Side chain edits in a minibinder against thiopurine S-methyltransferase

The target is a bacterial thiopurine S-methyltransferase.

Target sequence: MPTPSQPEFWNKRYLSDDTPWDLGAIPTDLRAFLKKKGKGAKVLIPGCGTGYEIKAFAEAGYEVTAIDFAPFAVERARRLVGPALADRVILGDFFQHDLPGDSFDVIYERSFVCSLPPDRRPAYRDRMAQLLKYRGLLIGYYYYNKPSLLEGPPYGFAWGTADELFSRYFLLVKDEPVNDSLPLFAGRERWQHRRRTSFQD

Starting binder sequence: NFLEELKKELEKYNYEQLIELFRIAREPFEIGRKFFEKKSDKLFEEYEDFFLGITKVFRKVMVKKRKEEERRKQ

Predicted starting complex, target first:
Amino acid sequence: MPTPSQPEFWNKRYLSDDTPWDLGAIPTDLRAFLKKKGKGAKVLIPGCGTGYEIKAFAEAGYEVTAIDFAPFAVERARRLVGPALADRVILGDFFQHDLPGDSFDVIYERSFVCSLPPDRRPAYRDRMAQLLKYRGLLIGYYYYNKPSLLEGPPYGFAWGTADELFSRYFLLVKDEPVNDSLPLFAGRERWQHRRRTSFQD
Amino acid sequence: NFLEELKKELEKYNYEQLIELFRIAREPFEIGRKFFEKKSDKLFEEYEDFFLGITKVFRKVMVKKRKEEERRKQ
């Protein structure tokens, strides 16, 4: 049986239309964020899912790069965004793909880190920090649960565990409740922005 | 200095207490950040840098306390 760390796990969900993370529109908090024009700023979208966010960032003036290791996710996203943006969707492993370091102004994620086994979280933090410019923003929807609800995916953060993990390279600069949370997350999503700090300590 | 005094004070607390104290410390910072965000890019960055110093002290003590707790459970 494939695991969430394998493309086959996610491809199986896309092939069967078992995509509970897909509501067919971009979420409200992201929509508000995008009212401010990107002015050519570079955004990376790991685990690009359905493509709605790719299109929304591009329309807001961002230079978009999206990456997903699940072939059917990439094909579906390319189809949704259309031929003008299809080449912005990369089939690849976010952790290993040759992406330019210290280059992105924003990384946007939804349903990505919660799809990873918790022991991958340090690699996630390190990878995000490596790819963002100094003072770049890691933004997205983060899932929190009680410790007794650690089964996944989705894998939630315990309160405090996220703070310790991210504060190595990030400053939490926005933390707001989510009113249009995906049903999969049972209202436990937070809209959070983290600013990349210097690597010196 | 202030950061050294903060570190000494935080050393008095266990890991669970530090989680809560850090959460509380962020609220006034978020209010101030929203205010400075609209005034000046330089003031905004200086305000964030100030809280970054506080964040690093919290993290350093929290990691230490978590590791000490883990050793005691072994």

All structures and binding outcomes here come from computation, not measurement.

With the starting binder as the template, what does asparagine in place of Arg66 do? The design is predicted to bind far worse. Arg66, on the binder's third helix, lies against the target's Glu164 and forms a salt bridge with it. The variant cannot be placed reliably, but a short, neutral asparagine presumably cannot replace that charge pair.

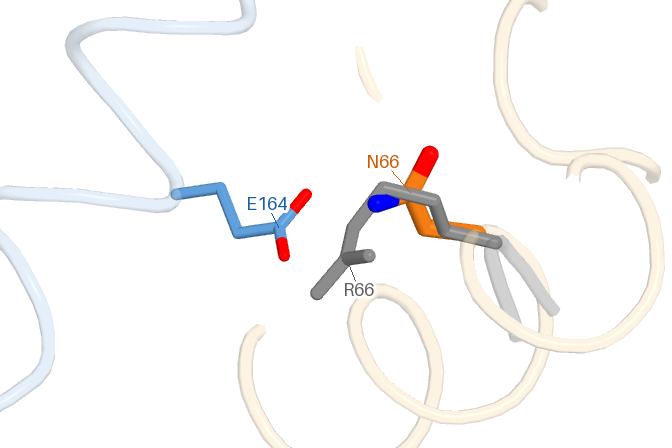
Asparagine (orange) in place of Arg66 (gray), with the variant overlaid on the template's pose and the target's Glu164 in blue. Here and below, any dashes link polar atoms that lie close in one sampled model; the discussion ignores those that don't recur across predictions.

What about tryptophan in place of Ile19 together with leucine in place of Arg33? Predicted binding is worse. On the template's second helix, Ile19 rests on the target's Gly160, while Arg33 touches the target's Val173 and hydrogen bonds to its backbone. Crowding by tryptophan or loss of that bond could be responsible, but the new pose is uncertain and neither edit is tested alone.

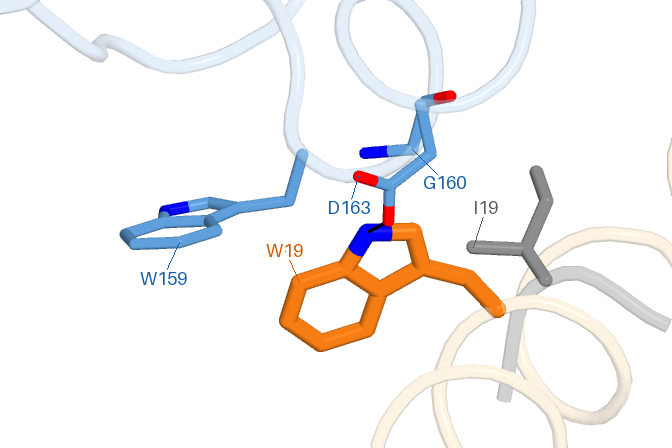
Tryptophan in place of Ile19, with the target's Trp159, Gly160 and Asp163.

How does tyrosine in place of Arg59 fare? It is predicted to bind about as well, so the template stays. Arg59, on the third helix, meets the target's Ser167 and Arg168, bringing like charges close. Tyrosine keeps both contacts, hydrogen bonds to Arg168 and reaches the target's Glu164. These contacts look better and do not explain the level result.

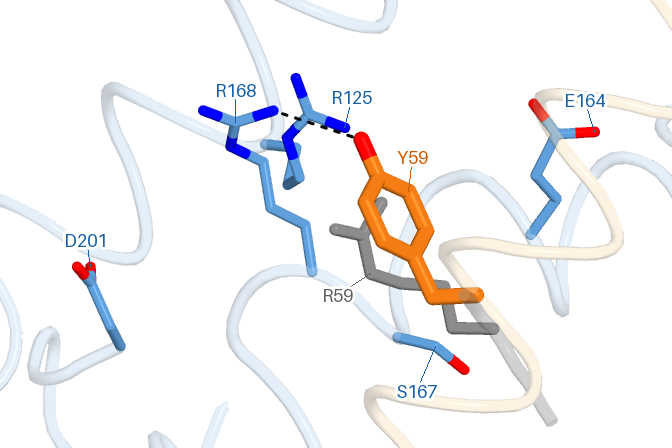
Tyrosine in place of Arg59, with target residues including Glu164, Ser167 and Arg168.

Does alanine in place of Lys56 change anything? Predicted binding is about the same, and the edit is not kept. This third-helix lysine only grazes the target's Ser198 and Gln200, and alanine still brushes Gln200, which suggests a peripheral position.

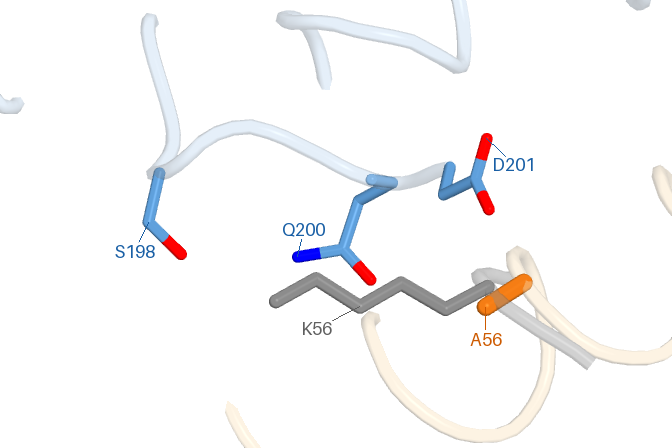
Alanine in place of Lys56, with the target's Ser198, Gln200 and Asp201.

What happens with valine in place of Arg59? This design is predicted to bind far better and becomes the template. Valine nestles against the target's Asp163, Glu164 and Ser167, and the positive charge beside the target's Arg168 is gone. The binder's Leu52 and Met62 also gain contacts with the target's Leu171 and Gly160, respectively. Since tyrosine removes the charge without benefit, valine's compact fit against the target helix is the likelier reason.

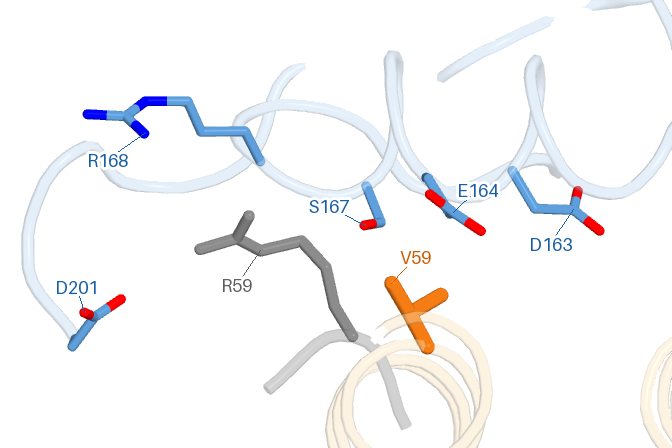
Valine in place of Arg59, with target residues including Asp163, Glu164, Ser167 and Arg168.

How do tryptophan in place of Arg26 and methionine in place of Phe29 act together? The design is predicted to bind far worse. On the second helix, Arg26 forms a salt bridge with the target's Asp163 and leans on its Leu172, while Phe29 meets its Val173. The variant has no dependable pose. Losing the salt bridge is a plausible cost, though either edit could contribute.

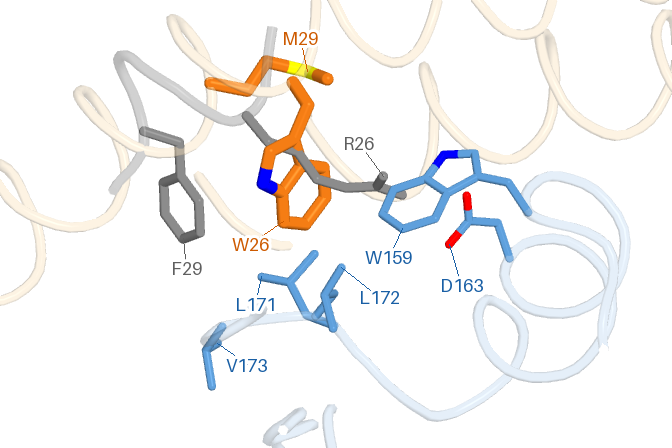
Tryptophan in place of Arg26 and methionine in place of Phe29, with target residues including Asp163, Leu172 and Val173.

What does valine in place of Arg26 do? Predicted binding is far worse. Valine cannot pair with the target's Asp163 and hardly reaches its Leu172. The binder's Arg23 takes up both contacts, but its Arg33 loses the backbone hydrogen bond to the target's Val173, and its Glu48 loses a salt bridge to the target's Arg135. Arg26 therefore seems to help hold the wider interface in position.

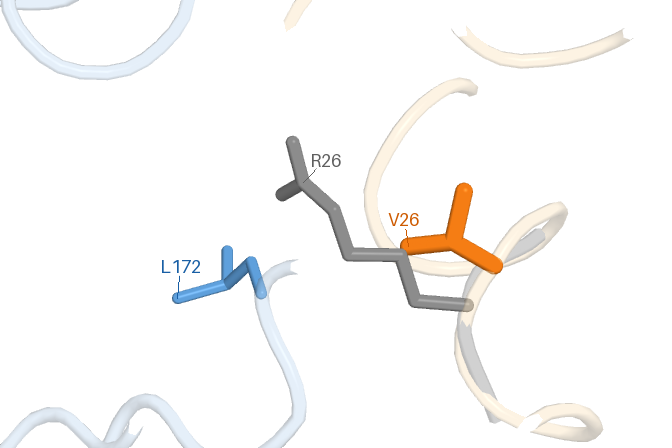
Valine in place of Arg26, with the template overlaid on the new pose beside the target's Leu172.

What follows from glycine in place of Arg26 with lysine in place of Arg66? This pair is predicted to bind far worse, with no trustworthy pose. Glycine removes the side chain that meets the target's Asp163 and Leu172, and tends to loosen helices. Lysine keeps the charge that faces the target's Glu164, so glycine is the likelier cause, although the edits are not separated.

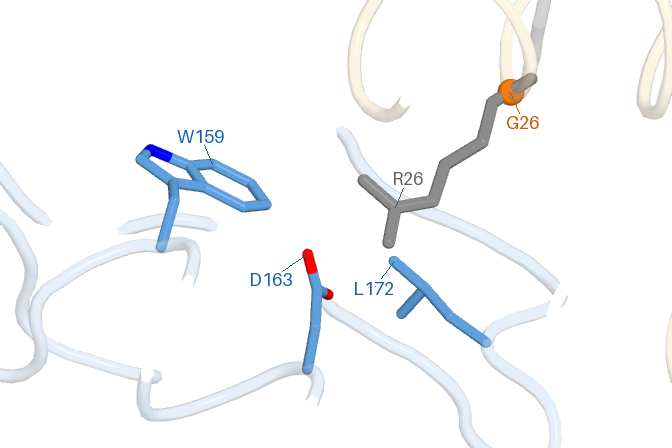
Glycine in place of Arg26, overlaid on the template's pose, with the target's Trp159, Asp163 and Leu172.

How does leucine in place of Val59 compare? It is predicted to bind far worse. Leucine still meets the target's Asp163 and Ser167 but loses its Glu164, and the binder's Glu48 and Met62 come away from the target's Leu171 and Gly160. With arginine, tyrosine and leucine all trailing valine, this site appears to need a small side chain more than a merely hydrophobic one.

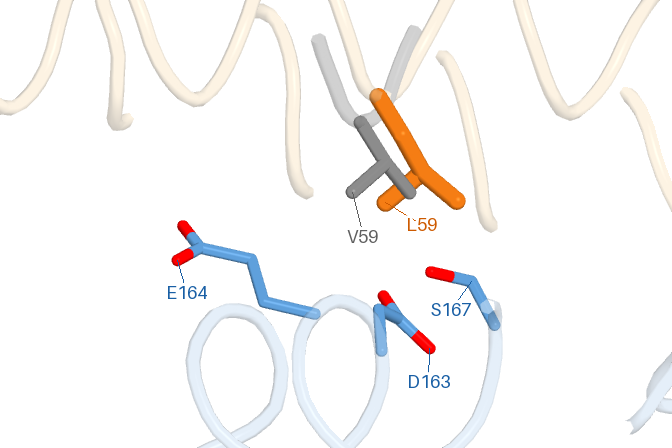
Leucine in place of Val59, with the target's Asp163, Glu164 and Ser167.

What is the effect of phenylalanine in place of Glu30? The design is predicted to bind better and is the new template. Glu30, on the second helix, only skims the target's Val173, whereas the ring lies along the target strand over Leu172, Val173, Lys174 and Asp175. Covering that surface probably outweighs the contacts lost by the binder's Val59 and Met62, with the target's Asp163 and Gly160.

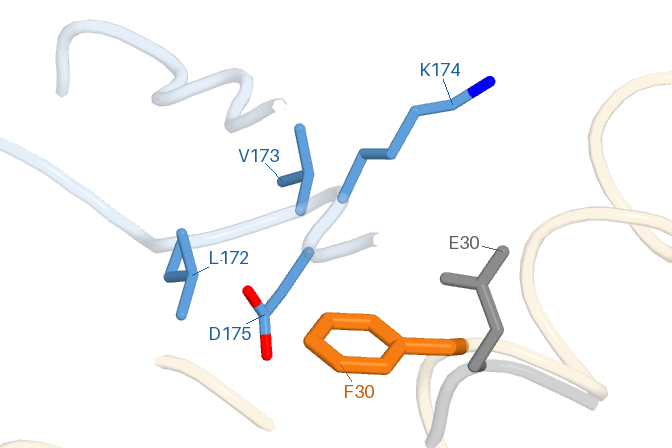
Phenylalanine in place of Glu30, with the target's Leu172, Val173, Lys174 and Asp175.

What about asparagine in place of Phe44 plus proline in place of Glu48? Modelled binding is far worse. Both sit on the third helix, where position 44 has little target contact before or after. Glu48 forms salt bridges with the target's Arg135 and Arg195, while proline offers only nonpolar contact with its Leu171 and Val173. Lost charge pairing and a strained helix are plausible causes, though asparagine may share the cost.

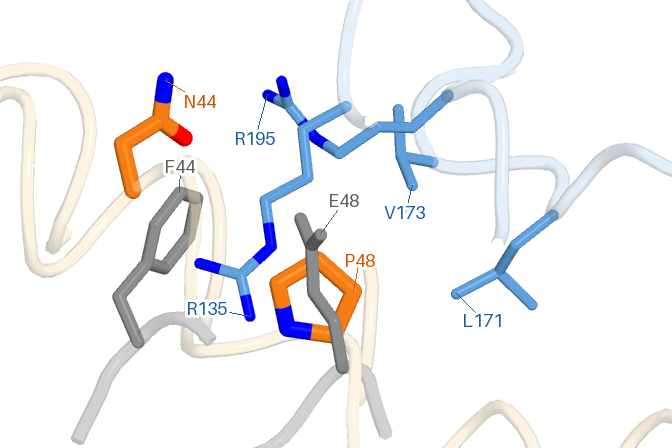
Proline in place of Glu48 and asparagine in place of Phe44, with the target's Arg135, Leu171, Val173 and Arg195.

How does a design fare with leucine in place of both Phe22 and Phe44? It is predicted to bind better, and both edits enter the template. Phe22, on the second helix, rests on the target's Asp163, which Leu22 scarcely reaches and the binder's Val59 now regains. Position 44 stays at the fringe of the target's Arg135 and Arg195. The contacts do not clearly explain the gain, and neither edit can be credited alone.

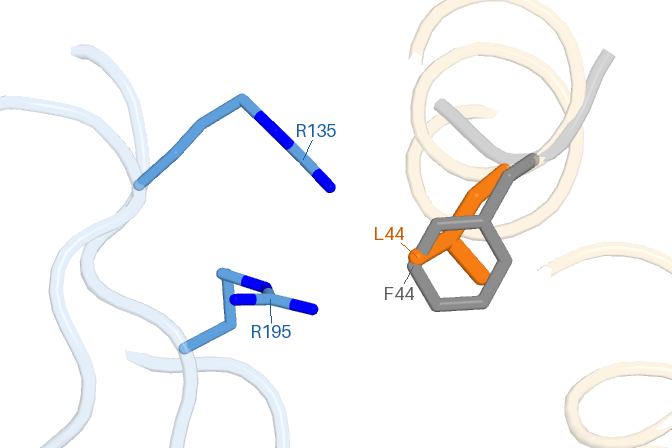
Leucine in place of Phe44, with the target's Arg135 and Arg195.

What do asparagine in place of Phe29 and methionine in place of Leu44 do? Together they are predicted to bind far worse. Phe29 covers the target's Leu171 and Val173, but asparagine finds no lasting contact, and Met44 only grazes the target's Arg135. The binder shifts, its Phe30 leaving the target's Leu172 and its Val59 leaving the target's Ser167. Losing the ring from a hydrophobic patch seems the likelier cause, though it is not isolated.

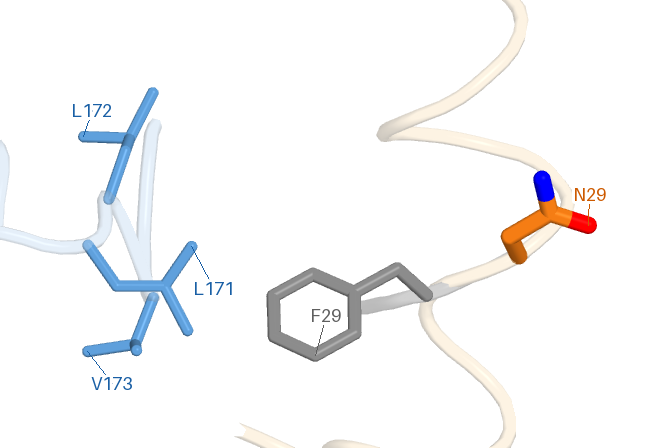
Asparagine in place of Phe29, with the target's Leu171, Leu172 and Val173.

What comes of leucine in place of Tyr15 with arginine in place of Leu44? Predicted binding is essentially unchanged, and the template stands. On the second helix, Leu15 gives up tyrosine's hydrogen bond to the target's Glu164, while on the third, Arg44 puts a like charge near the target's Arg195. The binder's Asp49 takes over from Glu48 in pairing with the target's Arg135, which may soften these costs.

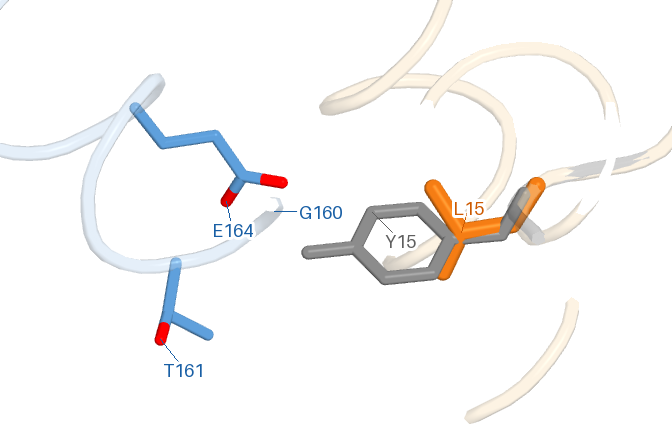
Leucine in place of Tyr15, with the target's Gly160, Thr161 and Glu164.

How does valine in place of Glu48 turn out? The design is predicted to bind worse. Glutamate pairs with the target's Arg135 and Arg195 and lies on its Leu171 and Val173, whereas valine just brushes Leu171 and Arg195. The binder's Glu45 picks up a salt bridge to Arg195, apparently too little to compensate.

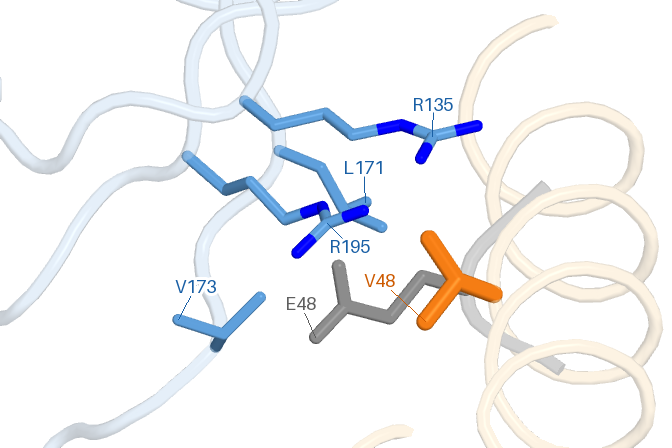
Valine in place of Glu48, with the target's Arg135, Leu171, Val173 and Arg195.

What does leucine in place of Lys56 bring? It is predicted to bind about equally well and is not carried forward. Lysine here has only faint contact with the target's Ser167 and Asp201, and leucine settles against its Gln200. As with alanine, the position seems to contribute little.

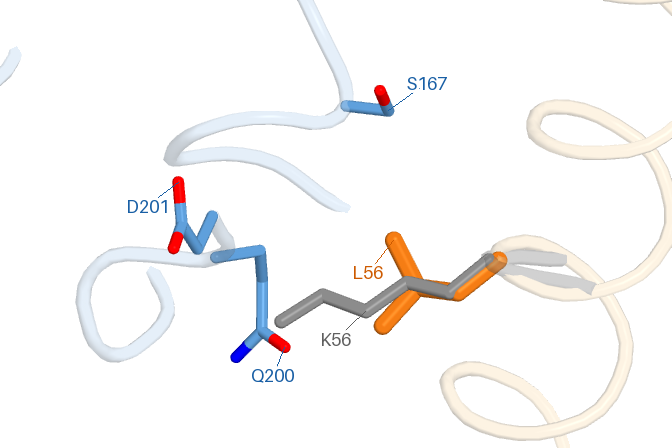
Leucine in place of Lys56, with the target's Ser167, Gln200 and Asp201.

What happens with phenylalanine in place of Glu48? Predicted binding is worse. The ring presses against the target's Leu171, Val173 and Arg195 but forms no salt bridges, and the binder's Phe29 loses its contact with Leu171. Since the proline, valine and phenylalanine designs all fall short, negative charge is probably what matters here.

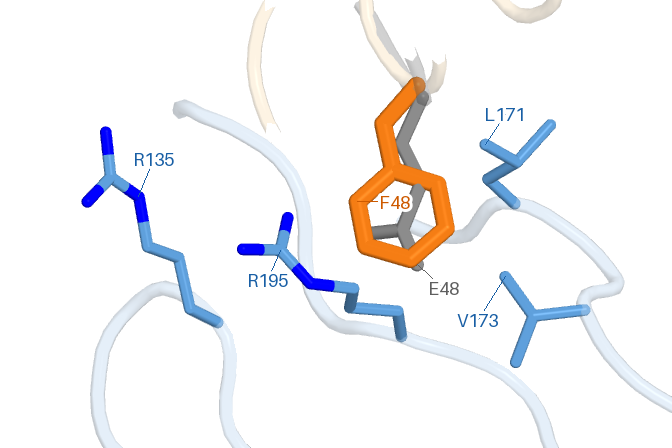
Phenylalanine in place of Glu48, with the target's Arg135, Leu171, Val173 and Arg195.

The best design overall has leucine in place of Phe22 and Phe44, phenylalanine in place of Glu30 and valine in place of Arg59. It is predicted to bind far better than the starting binder, with a confidently modelled interface.

Final binder sequence: NFLEELKKELEKYNYEQLIELLRIAREPFFIGRKFFEKKSDKLLEEYEDFFLGITKVFVKVMVKKRKEEERRKQ

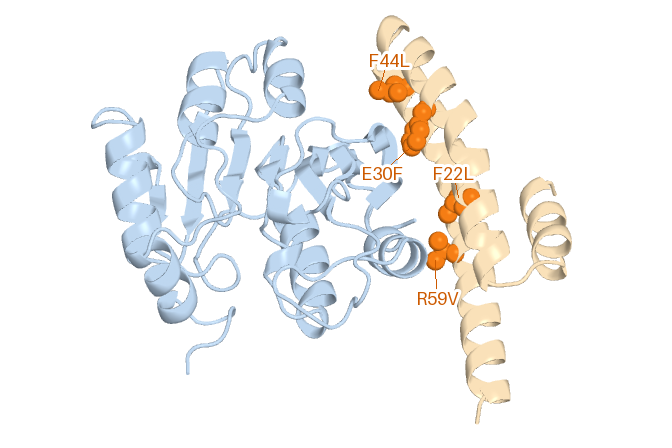
The whole final complex, with the target pale blue, the binder pale orange and the side chains that differ from the start as orange spheres.

Against this target, the predictions favor hydrophobic cover flanked by charge pairs. The binder's Phe29 and Phe30 lay aromatic rings along the target strand from Leu171 to Asp175. Around them, arginines at binder positions 26 and 66 pair with the target's Asp163 and Glu164, and glutamate at 48 pairs with its Arg135 and Arg195. Binder position 59 does best with a compact valine against the target helix. Leucines at 22 and 44 are favored as a pair, and position 56 tolerates change. The predictions argue against longer side chains at 59 and uncharged ones at 26, 48 or 66. On the weaker evidence of combined edits, they also argue against a small polar residue at 29 and against glycine or proline within the contacting helices.